# Side-chain swaps in a minibinder against Antitoxin

The target was Antitoxin: MTLALTQSDFRANLKKYLDQVNDEDETIYIARSNRRAVAIISQEKLDWLERALKAKEDSLEYAIARDQLIKRHVLPDDEIVASNDDYWNQFKA

The starting binder was: DERSLEERRAYLMRTSPSARRWLIRRMRRHGIPAPENVSDEQLVAALRDFVRRHPDEFNAEEREMVFLYIILLLEKIAAQ

Structure prediction before any mutation:
């Protein structure tokens, strides 16, 4: 979920919002004068974003980072069909 | 890849849920739908068939990874 605040609101409730970023995986936008807005994300979320950017798209490393970003609602989950689909049924013992 | 067989095996074991999804996503490129649930036996058979039908899908390093993943699945099946 994305939340937009003024700098004053963020400062007044600093611990609350930092905890929301880490515990609820929120992105907080801080509005500031002179177009100096910033976004606050958790260090862990930034690390997964950087891993996804550095990994080859077809690699296992990308798949790991992508799954973490799906868990964090950055990316949509995969489409899935019922396990009794005709393709997969042909391999049932 | 400079990793030993034991290091590659350990990596696949600890990333196994993502490795499974990685392979299913590669199969989806060829029109194979992602299943909600499949048995390990079904996945082994499907992966063997997929590699046979699409020999150029995986490069040499990836092909070794797929075969090692299949071995891990077979070991899991045998341990049941």
């Amino acid at each position: 979920m994305t939340l937009a605040l003024t700098q004053s609101d963020f400062r007044a409730n600093l611990k609350k919002y930092l905890d929301q970023v880490n515990d609820e995986d929120e992105t907080i936008y801080i509005a500031r004068s002179n177009r100096r807005a910033v976004a606050i994300i958790s260090q862990e979320k930034l690390d997964w974003l950087e891993r996804a950017l550095k990994a080859k798209e077809d690699s296992l490393e990308y798949a790991i980072a992508r799954d973490q970003l799906i868990k964090r609602h950055v990316l949509p989950d995969d489409e899935i069909v019922a396990s009794n689909d005709d393709y997969w049924n042909q391999f049932k013992a | 890849d400079e990793r030993s067989l034991e290091e590659r095996r350990a990596y696949l074991m600890r990333t196994s849920p993502s490795a499974r999804r990685w392979l299913i996503r590669r199969m989806r490129r060829h029109g194979i739908p992602a299943p909600e649930n499949v048995s390990d036996e079904q996945l082994v058979a499907a992966l063997r068939d997929f590699v046979r039908r699409h020999p150029d899908e995986f490069n040499a390093e990836e092909r070794e990874m797929v075969f090692l993943y299949i071995i891990l699945l077979l070991e899991k099946i045998a341990a049941q």

Every structure and outcome here reflects how a predictive model saw the interface, and none was measured in a laboratory.

## R28Q

R28, in the binder's first helix, only grazed the target's D78 and E79. With glutamine in its place, predicted affinity held level, and the starting binder remained the working design. Q28 made no lasting target contact, so the arginine's loose approach to those acids had probably contributed little.

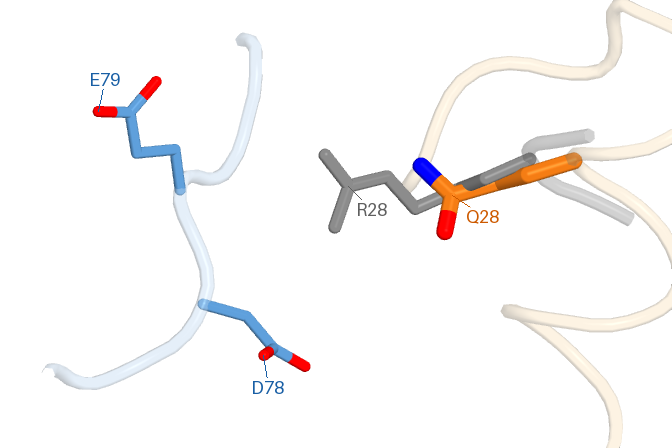
R28Q near the target's D78 and E79, with the old side chain in gray, the new one in orange and target residues in blue. In every panel, a dashed line is a polar contact in that particular model; some don't hold up in repeat predictions, and the text doesn't count them.

## R29M

R29, next along the helix, formed a salt bridge with the target's D58. The predicted effect of methionine was neutral, and the swap was not kept. M29 found no steady partner, suggesting that the starting interface could spare this charge pair.

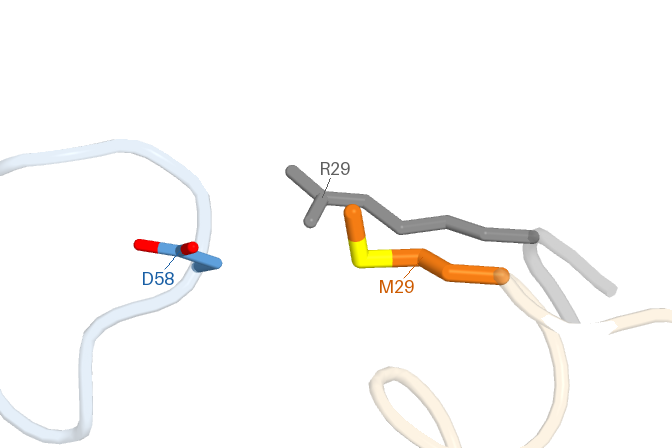
R29M beside the target's D58.

## R28L

This variant put leucine in place of R28, at the fringe of the target's D78 and E79. Predicted affinity stayed about the same, as did the working design. L28 did not engage the target, while the binder's R21 came near the like-charged target R66. Neither a polar nor a greasy replacement seemed to matter here.

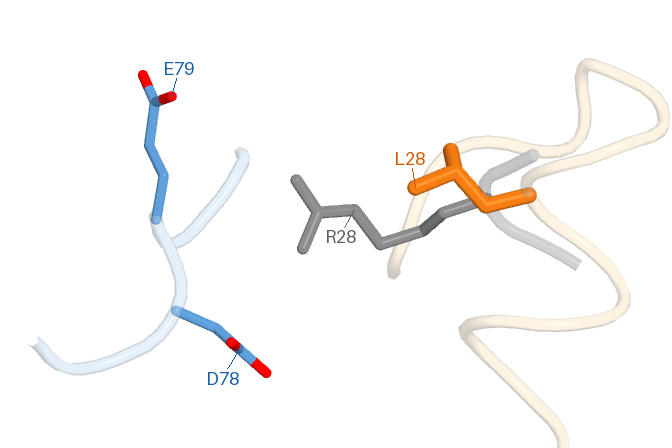
R28L near the target's D78 and E79.

## R21A/E62A

The binder's R21, in helix 1, formed salt bridges with the target's D67, D77 and D78, while E62, in helix 3, brushed target D58. Predicted affinity fell with the two alanines, and they were dropped. The variant could not be placed reliably on the target. Removing a positive charge from an acidic cluster was a plausible cause, though neither swap was tried alone.

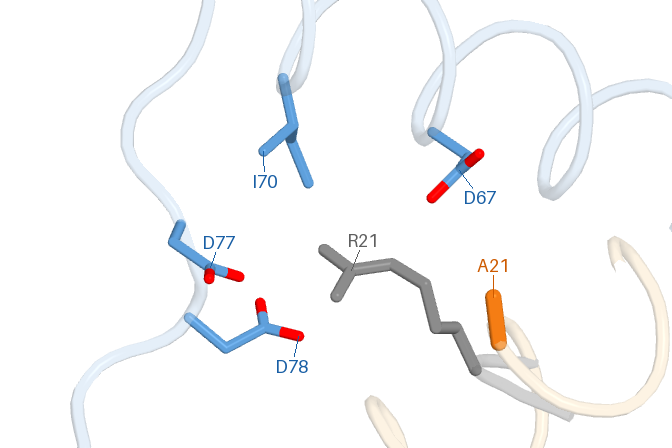
R21A among the target's D67, I70, D77 and D78.

## M65I

M65, in the binder's third helix, lightly touched the target's L60. Isoleucine raised predicted affinity, and this variant became the working design.

I65 rested against L60, where its branched, less flexible side chain may have made a better hydrophobic fit. Elsewhere, the binder's I24, R28 and P33 gained contacts with target W88, V81 and Y87, respectively, while binder Y11 left L60 and M27 left Y87. The benefit may therefore have been partly indirect.

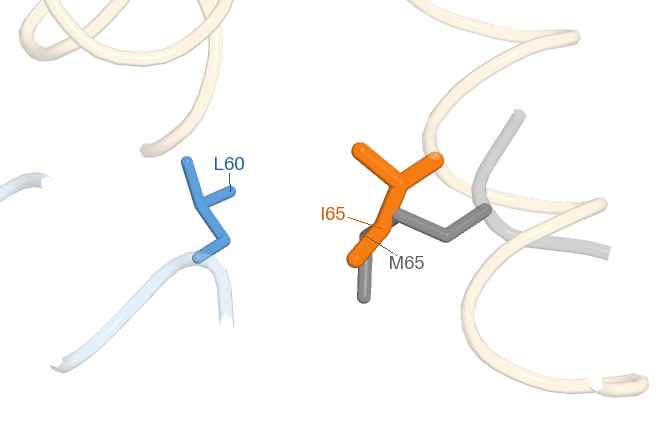
M65I next to the target's L60.

## S18I

S18, in the binder's first helix, lay against the target's I64 and hydrogen-bonded to D67. The predicted effect of isoleucine was strongly negative, so serine stayed. No trustworthy binding arrangement emerged. Isoleucine lacks a hydroxyl and takes more room, so it probably both lost the bond and crowded a close approach between helices.

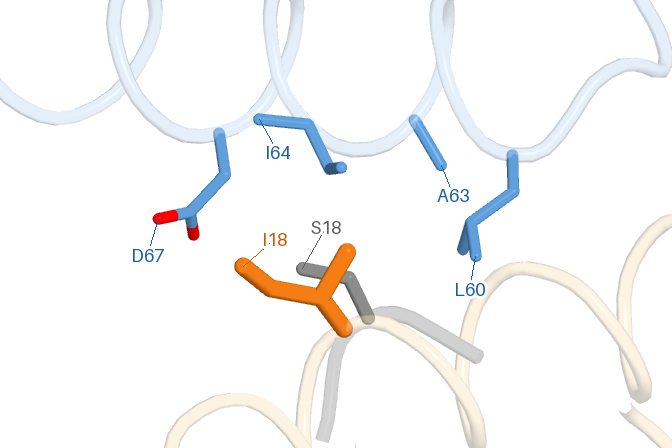
S18I amid the target's L60, A63, I64 and D67.

## E36G/N37S

E36 and N37, in the loop after the binder's first helix, both hydrogen-bonded to the target's D85 through their backbones. Predicted affinity fell, and the pair was discarded.

Neither new residue kept a steady contact, and the binder shifted. Its M13, R20 and R21 picked up target K92, W88 and V81, but Y11 and T15 left target I64, and R21 lost its salt bridge to D78. Backbone bonds depend on loop shape, which these swaps may have loosened.

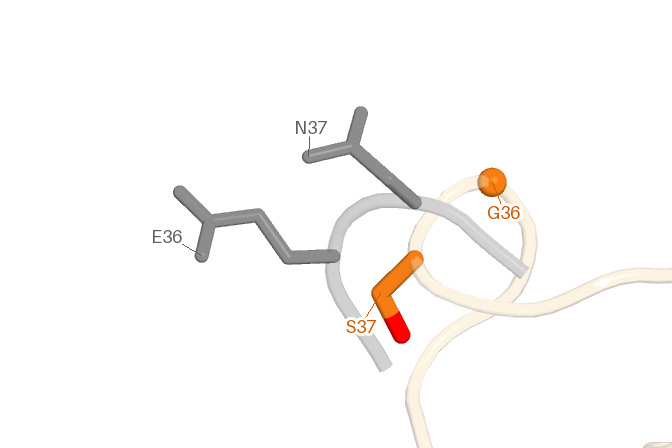
E36G/N37S with the old binder laid onto the new pose and no target residue near enough to draw.

## P35A

P35, in the same binder loop, sat against the target's W88. Alanine lowered predicted affinity and was not adopted. A35 touched target S83 instead, and backbone hydrogen bonds from binder residues 34, 36 and 37 to target N84 and D85 disappeared. In this version of the loop, proline's rigid ring may have held its neighbors in position.

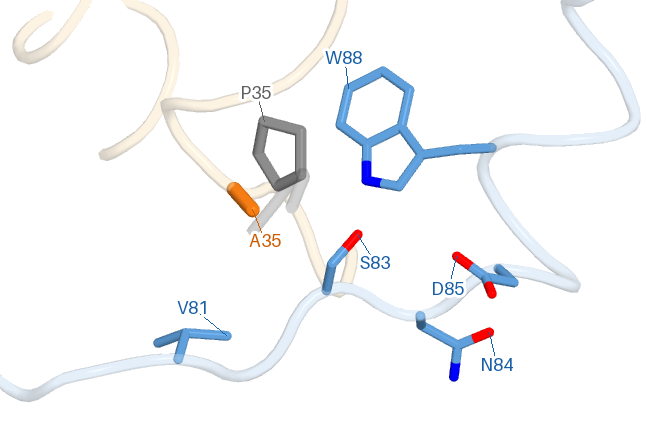
P35A with the target's V81, S83, N84, D85 and W88.

## L43P/A46F

In the binder's second helix, L43 contacted the target's W88, and A46 contacted both W88 and F91. Predicted affinity fell sharply, leaving the working design as it was. The model could not settle on a complex. Proline disrupts helices and phenylalanine needs far more space than alanine, so either could have spoiled the fit against these aromatic rings.

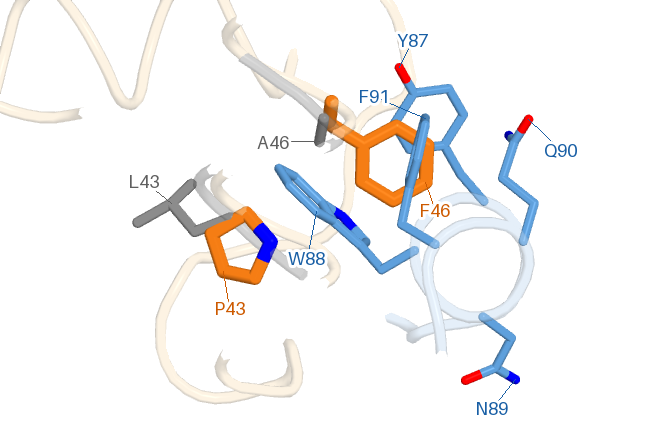
L43P/A46F laid onto the earlier design's pose, beside the target's Y87, W88, N89, Q90 and F91.

## A34W

The binder's loop residue A34 shared a backbone-to-backbone hydrogen bond with the target's N84. Tryptophan made no appreciable difference to predicted affinity and was set aside. W34 reached target D78 and I80, and binder R25 met target R66, but binder R21, R28 and P33 each lost a packing contact. The large ring apparently traded some interactions for others.

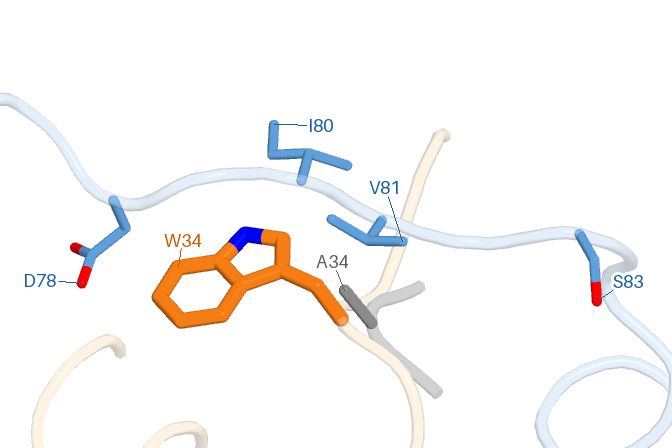
A34W near the target's D78, I80, V81 and S83.

## R29M with I65 in place

The binder's R29 still formed its salt bridge with target D58 when methionine was tried again, now in the design carrying M65I. This time the predicted effect was strongly negative, and arginine was retained. The variant had no dependable placement. The lost bridge alone could not explain this, since the same loss had been harmless earlier. Its importance may have depended on the rest of the interface.

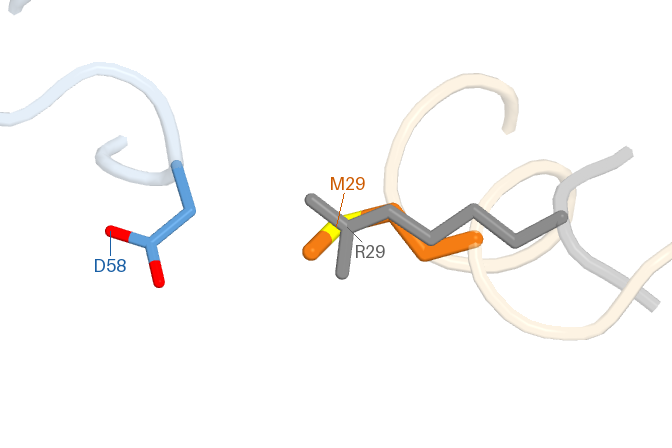
R29M beside the target's D58, in the binder carrying I65.

## L43I

L43, in the binder's second helix, leaned on the target's W88. Predicted affinity was essentially unchanged with isoleucine, and leucine stayed. I43 kept the same contact, suggesting that a hydrophobic side chain of similar size served equally well.

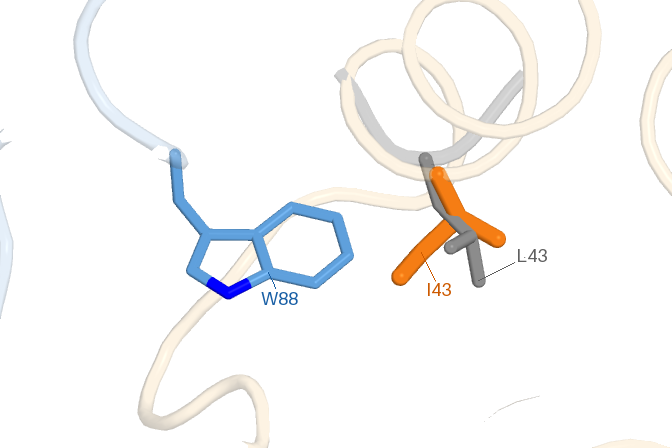
L43I against the target's W88.

## A19K

A19, in the binder's first helix, made only glancing contact with the target's L60. With lysine, predicted affinity fell steeply, and the swap was rejected. The binder's position became uncertain. A long, charged side chain may have fitted poorly beside the leucine, so a faint contact did not necessarily mean spare room.

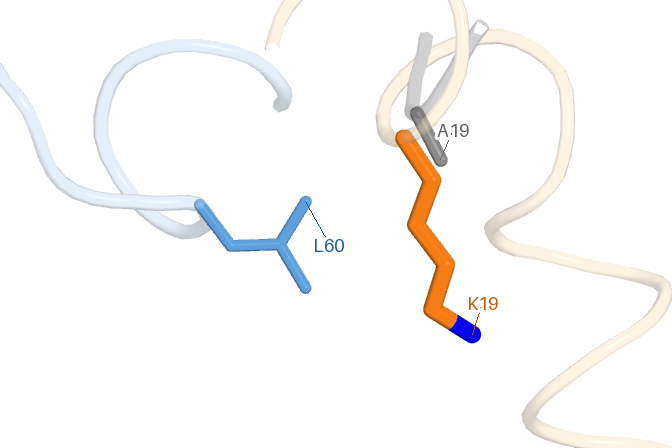
A19K next to the target's L60.

## A34V/E62Q

This variant combined swaps at the binder's A34, whose backbone bonded to target N84, and E62, which skimmed target D58. The predicted effect was positive, and both entered the working design.

V34 nestled against target W88, and Q62 hydrogen-bonded to the backbone of D58. Binder R25, P35 and Q42 gained packing contacts, while R21, I24 and M27 lost some. Valine offered the tryptophan a larger nonpolar surface, and glutamine replaced a negative charge near an aspartate with a hydrogen-bond donor. Either or both could have helped.

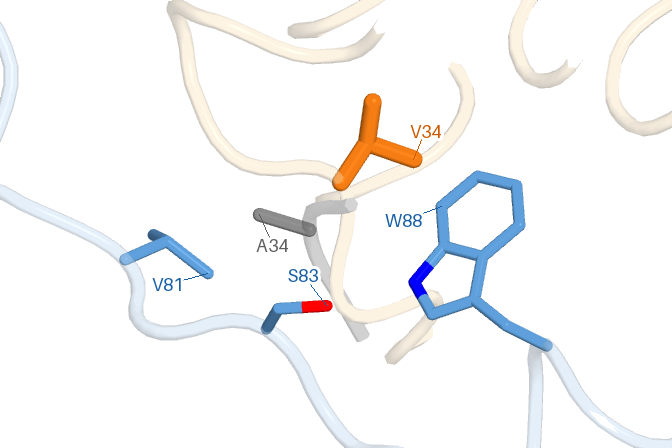
A34V with the target's V81, S83 and W88.

## P35E

In the updated binder loop, P35 lay against the target's S83. Glutamate left predicted affinity about level and was not carried forward. E35 kept that contact, although binder P33 lost its backbone bond to target W88. Proline was thus not indispensable, and the contrast with P35A may have reflected either the different side chain or the changed loop.

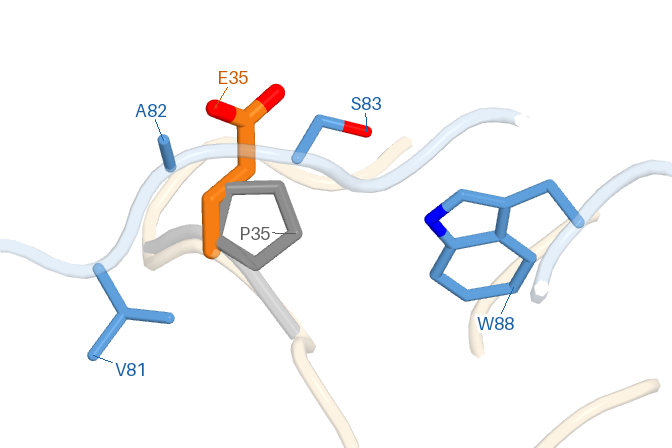
P35E near the target's V81, A82, S83 and W88.

## R25F

R25, in the binder's first helix, formed salt bridges with the target's D67 and D78 while lying against the like-charged R66. Phenylalanine brought a large fall in predicted affinity, so arginine remained.

F25 merely brushed target E57 and D58. Binder M27 and P35 gained contact with target W88, but P33 left Y87 and Q62 lost its bond to D58. The two salt bridges had probably outweighed any repulsion from R66.

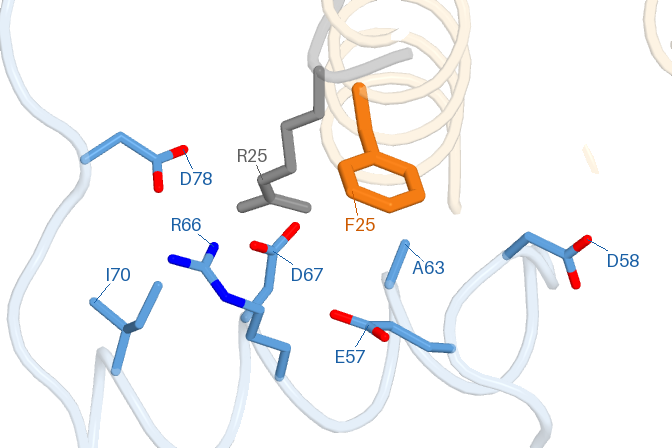
R25F with the target's E57, D58, A63, R66, D67, I70 and D78.

## I71D/L72I

Neither I71 nor L72, in the binder's third helix, had a steady target contact. Predicted affinity rose, and the pair joined the working design. D71 and I72 also stayed clear of the target, so the contacts did not explain the gain. An effect on the binder's own fold was possible.

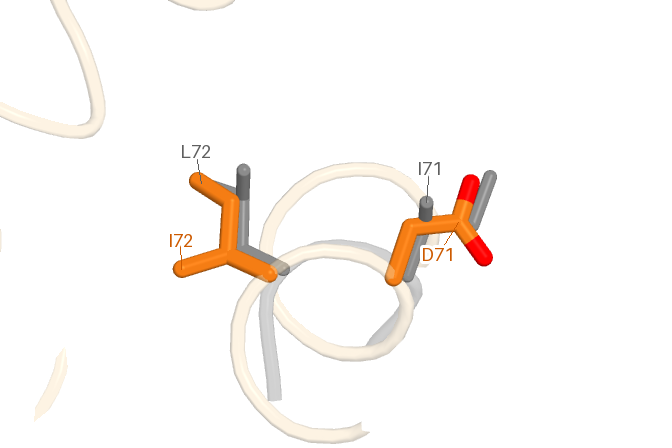
I71D/L72I, with no target residue near enough to draw.

## R21N/W22F

In the binder's first helix, R21 paired with the target's D67, D77 and D78. W22 covered target S59, L60 and A63 and hydrogen-bonded to the backbone of D58. The predicted effect was negative, and neither swap was kept.

N21 made only a hydrogen bond to D67. F22 preserved the packing but, lacking tryptophan's ring NH, lost the backbone bond. Both polar losses could have contributed.

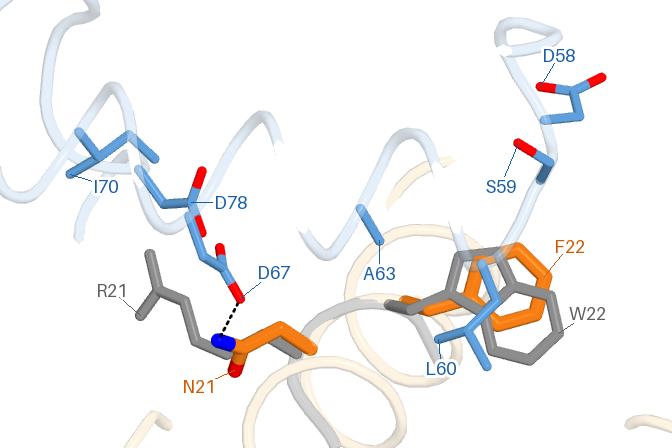
R21N/W22F with the target's D58, S59, L60, A63, D67, I70 and D78.

## L12I/R28F

Also in helix 1, the binder's L12 grazed target L60, and R28 now rested on target V81. Predicted affinity fell, and the working design stood.

I12 and F28 kept those same contacts. Binder R21, M27 and I32 gained packing, while P33 left target N84 and Y87, and A46 left Y87. That rearrangement may have been the cost, but it could not be assigned to either swap.

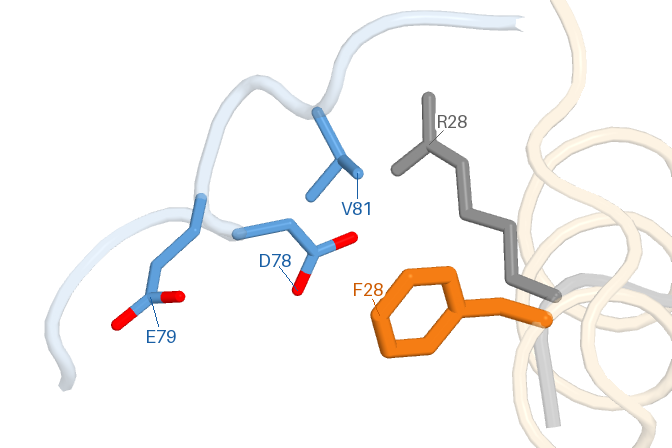
R28F near the target's D78, E79 and V81.

## The resulting design

The best design carried A34V, E62Q, M65I, I71D and L72I. Its predicted affinity was far above that of the start, and its interface was modelled with confidence.

Its sequence was: DERSLEERRAYLMRTSPSARRWLIRRMRRHGIPVPENVSDEQLVAALRDFVRRHPDEFNAEQREIVFLYIDILLEKIAAQ

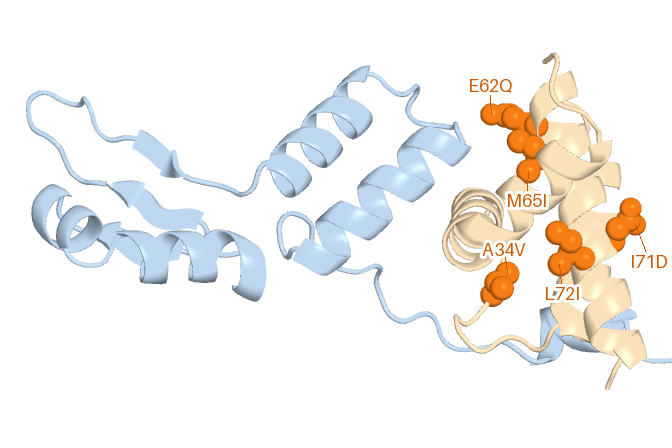
The final complex, with the target in pale blue, the binder in pale orange and side chains that differ from the start as orange spheres.

## What the predictions favored

At the target's acidic D67, D77 and D78, the predictions favored arginines at binder positions 21 and 25. Close by, they favored a small hydrogen-bonding serine at 18, a small residue at 19 and isoleucine at 65 near target L60. Binder W22 supplied both an aromatic face and a bond to the backbone of target D58, which R26 and Q62 also engaged. Arginine at 29 was the safer choice, though its value depended on context.

The target's aromatic Y87, W88 and F91 were met mainly by compact, nonpolar side chains: I32, P33, V34, P35 and V38 in the binder's loop, and A45 and A46 in its second helix. Leucine and isoleucine served equally at 43.

The predictions disfavored bulk at 18, lysine at 19 and removal of the charges facing the acidic cluster. They also went against changes likely to loosen the loop, and against proline combined with a large ring in helix 2.